Antibody substitutions at a helical site on a Rhizobium DUF1476 protein

A phenylalanine at the end of a helix, just ahead of a run of glycines, marks this site on the DUF1476 domain-containing protein from Rhizobium. The binder is an antibody Fv.

Target sequence: MADLGDRKKAMEDQYFQDAERSIKLKSRMDRLLAQWIAGLIGRDDVAGYGAEITDARFKGGGDAGVLSKAISDLQAAGQNVSEQDVSAKMSEFLVEAAGQP

Starting Fv: VH: EVQLLESGGGVVQPGGSLRLSCAASGFTYGIYAMNWVRQAPGRGLEWVSAIINALDLIYYADSVKGRFTISRDNSKNTLYLQMNSLRAEDTAVYYCAKVDLRLRDGRYYIGEVYWGQGTLVTVSS VL: DIVMTQSPLSLPVTPGEPASISCRSSQSLLRSDGRNYLDWYLQKPGQSPQLLIYLASNRASGVPDRFSGSGSGTDFTLKISRVEAEDVGVYYCMQTYGRFHTFGQGTRLEIK

Predicted starting complex, target first:
């Protein structure tokens, strides 16, 4: 009876759920990535470094911007980490982020 | 101030290809959608494609899906629209538009929209 | 796609008089957050479209008080309390409910 109207509204709300889920997932991944890199580069201000990672995303870069900053920071600190290594860690953290409520 | 400048329009035969560019300046930060919107001669506005920058989400209108590809070059702050298999009905002025996505109480809504000047694409034999 | 239908398509107005434009969507633009995802634009002759009203009823920055938006669900109205010569152009409603934004056909406002 109200089923058709409820189904239609649920389909129409999918856009917000996609965007909200994407933001939550990306934020969790960015946080995990920042914790890992801060440990490698000796950065004590982990929260501040996390803000830098998030800024790279929002400066129009998306995932590619985050990856580029991560590689640059690791290399500047003398870490021998390839783009493939960082991408693999980002994928690992994305899976970990997806497992959180 | 936000500035958007389209280029790459021209005359092309049906079945041909063009790539449009939108050079952007005056913004580099936030969550926003970059859009292509077109207006056929004597017709209203028709949304074509969008990319939500920080989320890497891409959308197309059904009328162009499979023929048009939106992309960006972040180092140049430039948006592209690759148009293939062009048809007469694709003839239009193509506008680039920046749409701010604002966050309030965990929800996104459409904020301010900025438009470019447009570039004319003509598809004719 | 969400179809947007405007009425009237042509609107000749005497300066100083009110004007009213209707917009109807093929489905509700009201989301669970209580907002109506409907914007109004003005495209002046030879110019790009400019935002007038967002989320059905909020005036964009720099838009005069004589412009107001109202409505909910599927039926929306843009009102101009006193038309001025600079208000000439084509008015569009646009839904921002879906990922694919769609526009009404446009309403051409002219001074008669």
């Amino acid at each position: 009876m109200a089923d058709l109207g409820d189904r239609k509204k649920a389909m129409e709300d999918q856009y917000f759920q996609d965007a909200e889920r994407s933001i939550k997932l990306k934020s969790r991944m960015d946080r995990l990535l920042a914790q890992w890199i801060a440990g490698l580069i000796g950065r004590d201000d982990v929260a501040g470094y996390g803000a830098e990672i998030t800024d790279a995303r929002f400066k129009g870069g998306g995932d590619a911007g985050v990856l580029s900053k991560a590689i640059s920071d690791l290399q500047a600190a003398g870490q021998n980490v390839s783009e493939q290594d960082v991408s693999a860690k980002m994928s690992e953290f994305l899976v970990e982020a997806a497992g959180q409520p | 101030e936000v500035q958007l400048l389209e280029s790459g329009g021209g005359v092309v035969q049906p079945g041909g290809s063009l790539r449009l560019s939108c050079a952007a300046s005056g913004f580099t930060y936030g969550i926003y959608a970059m859009n292509w919107v077109r207006q056929a001669p004597g017709r209203g506005l028709e949304w074509v494609s969008a990319i939500i920058n920080a989320l890497d989400l891409i959308y197309y209108a059904d009328s162009v899906k499979g023929r048009f590809t939106i992309s960006r070059d972040n180092s140049k702050n430039t948006l592209y629209l690759q148009m293939n298999s062009l048809r007469a009905e694709d003839t239009a002025v193509y506008y680039c538009a920046k749409v701010d996505l604002r966050l309030r109480d965990g929800r996104y809504y459409i904020g301010e929209v900025y438009w470019g000047q447009g570039t004319l694409v003509t598809v004719s034999s | 796609d969400i179809v947007m239908t405007q009425s009237p398509l042509s609107l000749p107005v005497t300066p100083g008089e009110p004007a009213s434009i209707s917009c109807r969507s093929s489905q509700s633009l009201l989301r669970s957050d209580g907002r109506n995802y409907l914007d109004w634009y003005l495209q002046k002759p030879g110019q790009s479209p400019q935002l007038l009203i967002y989320l059905a009823s909020n005036r964009a920055s720099g838009v005069p008080d004589r412009f107001s938006g109202s409505g909910s669900g599927t039926d929306f109205t843009l009102k101009i309390s006193r038309v001025e010569a600079e208000d000439v152009g084509v008015y569009y409603c646009m839904q921002t409910y879906g990922r694919f934004h769609t526009f009404g056909q446009g309403t051409r406002l002219e001074i008669k």

The structures are predictions, and every verdict on binding is computed from them, with nothing measured. Numbering is sequential along each chain. Each mutant is made from, and compared with, the best design so far, called the reference.

1. What does light-chain Y97H do, where the tyrosine rests against target E12? It is predicted to be tolerated, and the reference stands. Histidine keeps that contact and hydrogen-bonds to the E12 backbone, while heavy-chain A54 loses its packing against target R57. Gain and loss may cancel.

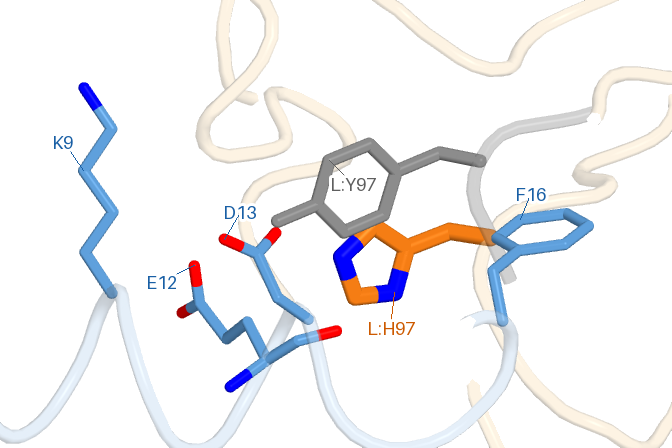
Light-chain Y97H, with the old side chain gray, the new one orange, and target K9, E12, D13 and F16 blue. The close-ups each come from a single predicted structure, whose polar contacts are dashed; the description keeps to bonds found in a majority of the models.

2. Does heavy-chain I110R matter, given that the isoleucine has no steady target contact? It is predicted to strengthen binding, and this mutant becomes the reference. Arginine reaches target F16, probably because its longer side chain can lie against the ring.

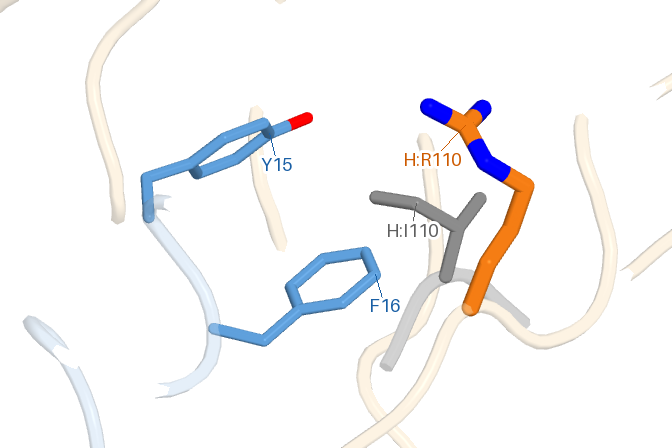
Heavy-chain I110R beside target Y15 and F16.

3. What about heavy-chain L101R, replacing a leucine that touches target F16? This is predicted to be very damaging and is dropped. No reliable bound arrangement emerges, perhaps because a charge is costly to bury in this nonpolar contact.

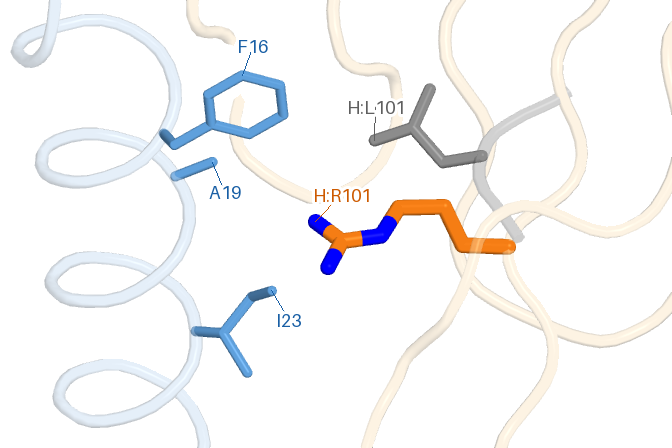
Heavy-chain L101R with target F16, A19 and I23.

4. How does heavy-chain G30L fare, where the glycine shares a backbone hydrogen bond with target F58? It is expected to reduce affinity, so glycine stays. The complex cannot be modelled confidently; backbones this close may leave no room for leucine.

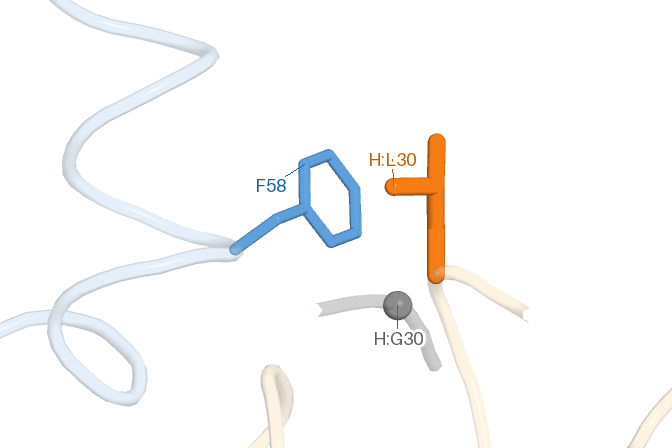
Heavy-chain G30L next to target F58.

5. What follows from heavy-chain L57R, where the leucine lies against target D18? Binding is predicted to weaken sharply, and leucine is retained. Although arginine could in principle pair with aspartate, the mutant has no dependable docked structure, so contacts cannot explain the result.

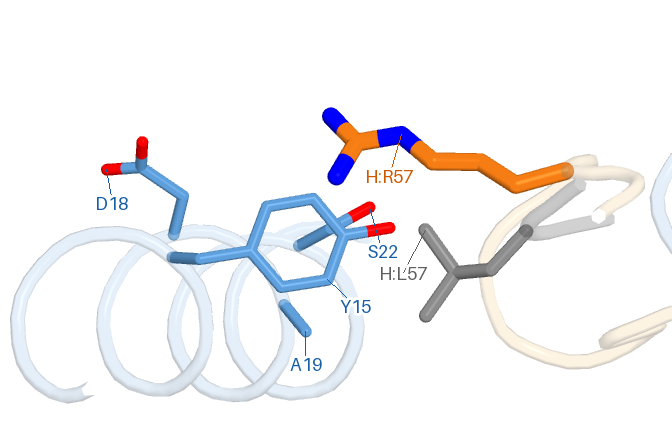
Heavy-chain L57R among target Y15, D18, A19 and S22.

6. What happens with light-chain Y37V, shrinking a tyrosine that meets target Q14 and F16? The substitution is expected to enhance affinity greatly, giving a new reference. Valine still touches F16. Light-chain R31 trades a hydrogen bond to the target E12 backbone for a salt bridge with target E20, and light-chain Y97 reaches target D13. Removing the bulky ring may let the neighboring loops settle better.

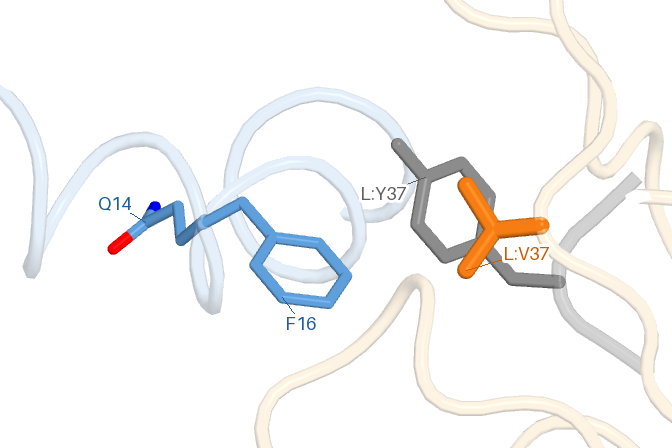
Light-chain Y37V with target Q14 and F16.

7. How do heavy-chain Y29R and light-chain H101Y act together, when the tyrosine hydrogen-bonds to target D55 and touches target F58 and K59, and the histidine contacts target Y15? The pair is predicted to be very harmful, and neither is kept. Arginine forms a salt bridge with D55 but gives up the packing, while the new tyrosine adds a hydrogen bond to Y15. Light-chain R31 gains target F16 but loses its bridge to E20, and light-chain R99 loses its hydrogen bond to target Q14. This mutant alone cannot apportion blame.

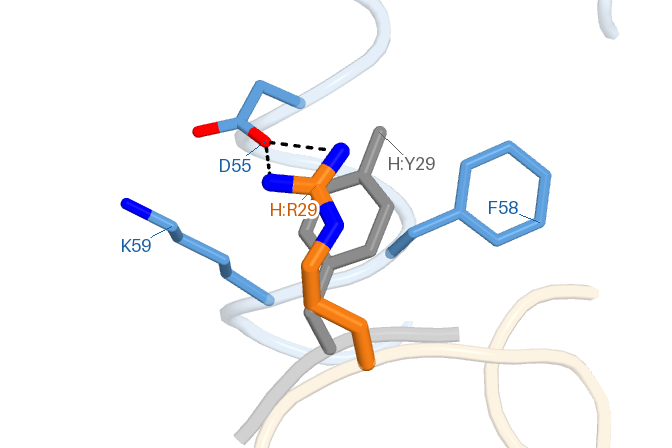
Heavy-chain Y29R facing target D55, F58 and K59.

8. What comes of heavy-chain Y108L, where the tyrosine touches target E20 and I23 and makes a backbone hydrogen bond to E20? It is predicted to be harmless, without displacing the reference. Leucine preserves these interactions and adds target F16 and A19, suggesting that either hydrophobic side chain serves.

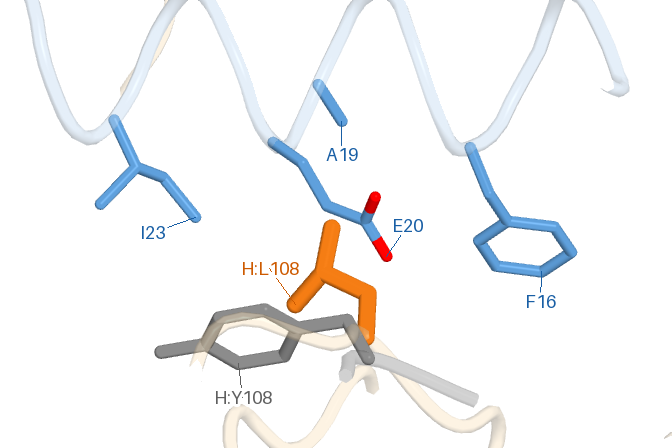
Heavy-chain Y108L with target F16, A19, E20 and I23.

9. What if heavy-chain Y29R and Y108L are combined, replacing the tyrosines at target D55, F58 and K59 and at target E20 and I23? The combination is predicted to be tolerated, and the reference is unchanged. Arginine pairs with D55 and still touches K59, while leucine holds E20 and I23 and adds target F16. This points toward light-chain H101Y, or its pairing with heavy-chain Y29R, as the trouble in mutant 7.

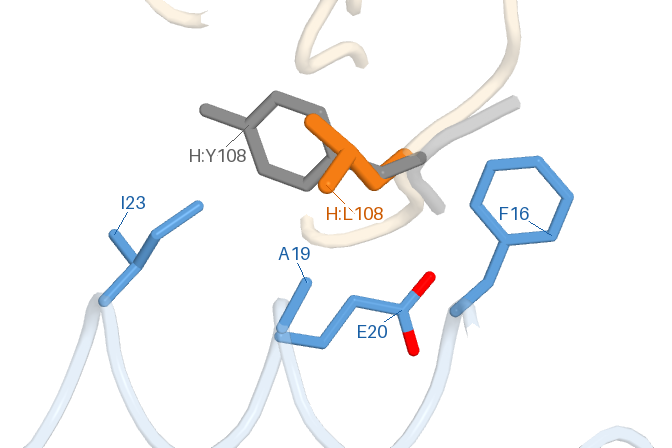
Heavy-chain Y108L in the double mutant, near target F16, A19, E20 and I23.

10. What is the effect of light-chain R99Y, where the arginine hydrogen-bonds to target Q14 and forms a salt bridge with target D18, close to positively charged target R21? Affinity is expected to be much reduced, so arginine remains. Tyrosine touches target Y15 and hydrogen-bonds to D18, probably a poor replacement for the charge pair. Light-chain V37 and Y97 also lose their packing with target F16 and D13, respectively.

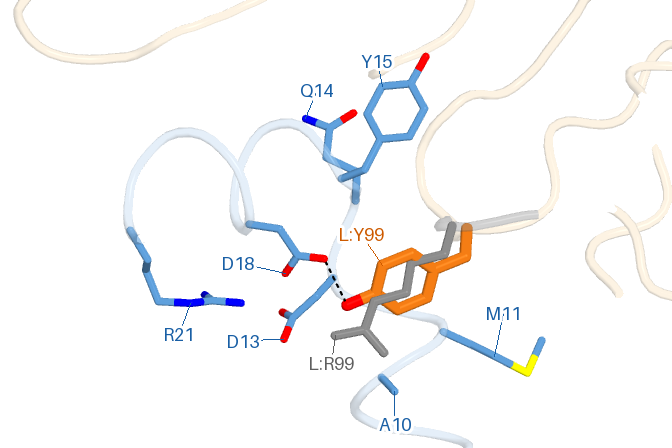
Light-chain R99Y amid target Q14, Y15, D18 and R21.

11. Where do heavy-chain A54E and light-chain V37Y lead, given that the alanine sits against target R57 and F58, with a backbone hydrogen bond to R57, and the valine touches target F16? Together they are predicted to be severely damaging and are discarded. The Fv has no trustworthy placement. Restoring tyrosine undoes the change in mutant 6 and likely contributes; the glutamate's own effect is unknown.

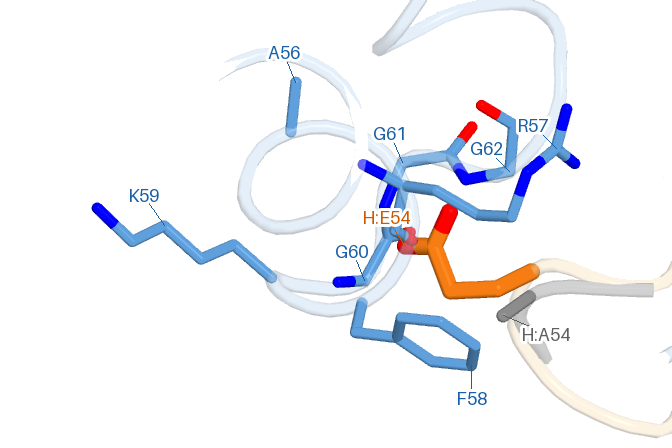
Heavy-chain A54E, laid onto the earlier design's pose, near target R57, F58, K59 and G60.

12. How does heavy-chain I52S compare, where the isoleucine leans on target Y15? It is predicted to weaken binding substantially, and the reference holds. No convincing complex results, plausibly because small, polar serine cannot cover the aromatic ring.

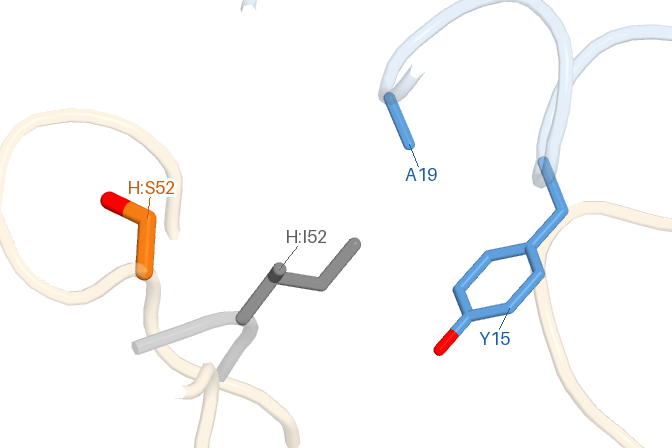
Heavy-chain I52S, superposed on the earlier design's pose, with target Y15 and A19.

13. What about heavy-chain N53Q with light-chain V37I, where the asparagine only grazes target F58, G60 and G62, and the valine contacts target F16? This mutant is predicted to be advantageous and becomes the reference. Glutamine hydrogen-bonds to the target G61 backbone, and isoleucine stays on F16. Heavy-chain L55 gains a backbone hydrogen bond to target S22, and heavy-chain D56 a salt bridge to target K26, though other links lapse, including heavy-chain N74's bond to G61. Longer reach may help at either position, but neither substitution is isolated.

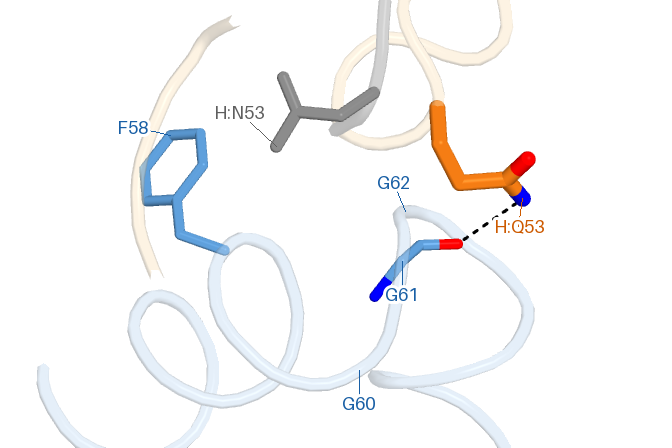
Heavy-chain N53Q alongside target F58, G60, G61 and G62.

14. What do heavy-chain Q53W and light-chain R99T do, replacing the glutamine bonded to target G61 and the arginine paired with target D18? They are expected to reduce affinity steeply and are not adopted. Tryptophan merely brushes G61, threonine scarcely reaches target Q14, and heavy-chain Y29 loses its hydrogen bond to target D55. Lost polar interactions at either substituted position could be responsible.

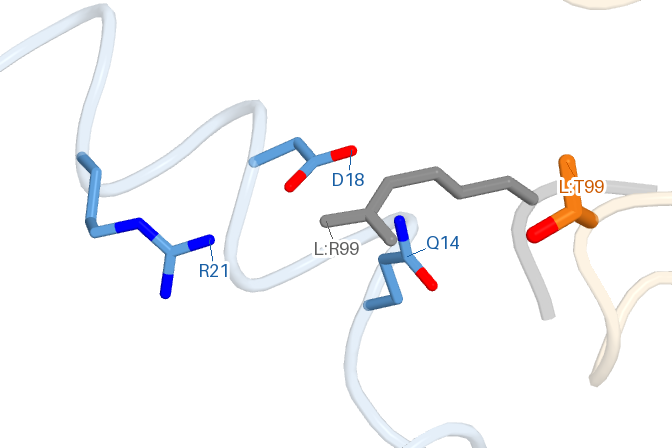
Light-chain R99T near target Q14, D18 and R21.

15. What results from heavy-chain Q53N and R110I, when the glutamine bonds to target G61 and the arginine now only skims target F16? The double reversal is predicted to be highly harmful, leaving the reference in place. Both restored residues make only marginal contact. Heavy-chain N74 regains its bond to G61, but the hydrogen bond to target S22 and salt bridge to target K26 vanish. Glutamine may therefore help position its loop, though the arginine's share cannot be separated.

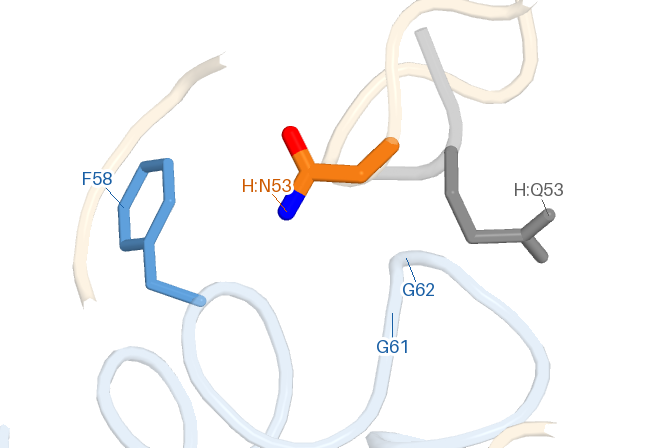
Heavy-chain Q53N with target F58, G61 and G62.

16. How does heavy-chain D56Y turn out, where the aspartate forms salt bridges with target K26 and R57 and hydrogen-bonds to the backbone of like-charged target D63? It is predicted to weaken binding, so aspartate is kept. Tyrosine hardly meets K26, suggesting that the lost interactions outweigh any relief from repulsion.

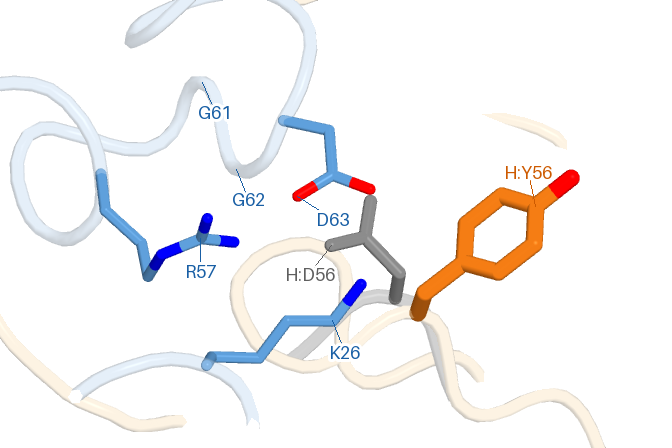
Heavy-chain D56Y by target K26, R57 and D63.

The best design overall is mutant 13, predicted to bind far better than the start. It carries heavy-chain N53Q and I110R and light-chain Y37I.

Final Fv: VH: EVQLLESGGGVVQPGGSLRLSCAASGFTYGIYAMNWVRQAPGRGLEWVSAIIQALDLIYYADSVKGRFTISRDNSKNTLYLQMNSLRAEDTAVYYCAKVDLRLRDGRYYRGEVYWGQGTLVTVSS VL: DIVMTQSPLSLPVTPGEPASISCRSSQSLLRSDGRNILDWYLQKPGQSPQLLIYLASNRASGVPDRFSGSGSGTDFTLKISRVEAEDVGVYYCMQTYGRFHTFGQGTRLEIK

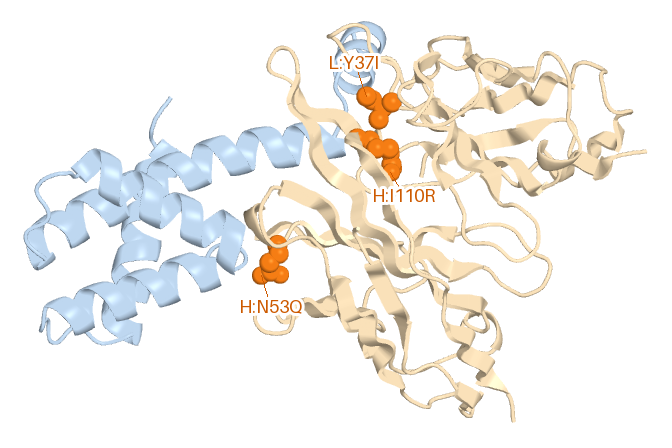
The final complex, with the target pale blue, the binder pale orange, and side chains that differ from the start as orange spheres.

The predictions favor hydrophobic side chains along the target helix running from Y15 to I23: heavy-chain I52, L55, L57 and L101, tyrosine or leucine at heavy-chain 108, and valine or isoleucine at light-chain 37. They also favor charge pairing, with light-chain R99 facing target D18 and heavy-chain D56 facing target K26 and R57, and an arginine at heavy-chain 110 near target F16. Around target F58 and G61, they prefer glycine at heavy-chain 30 and, judging only from paired substitutions, glutamine at heavy-chain 53.

They disfavor arginine at heavy-chain 57 or 101, serine at heavy-chain 52, leucine at heavy-chain 30, and tyrosine at light-chain 37 or in place of the salt bridges at heavy-chain 56 and light-chain 99.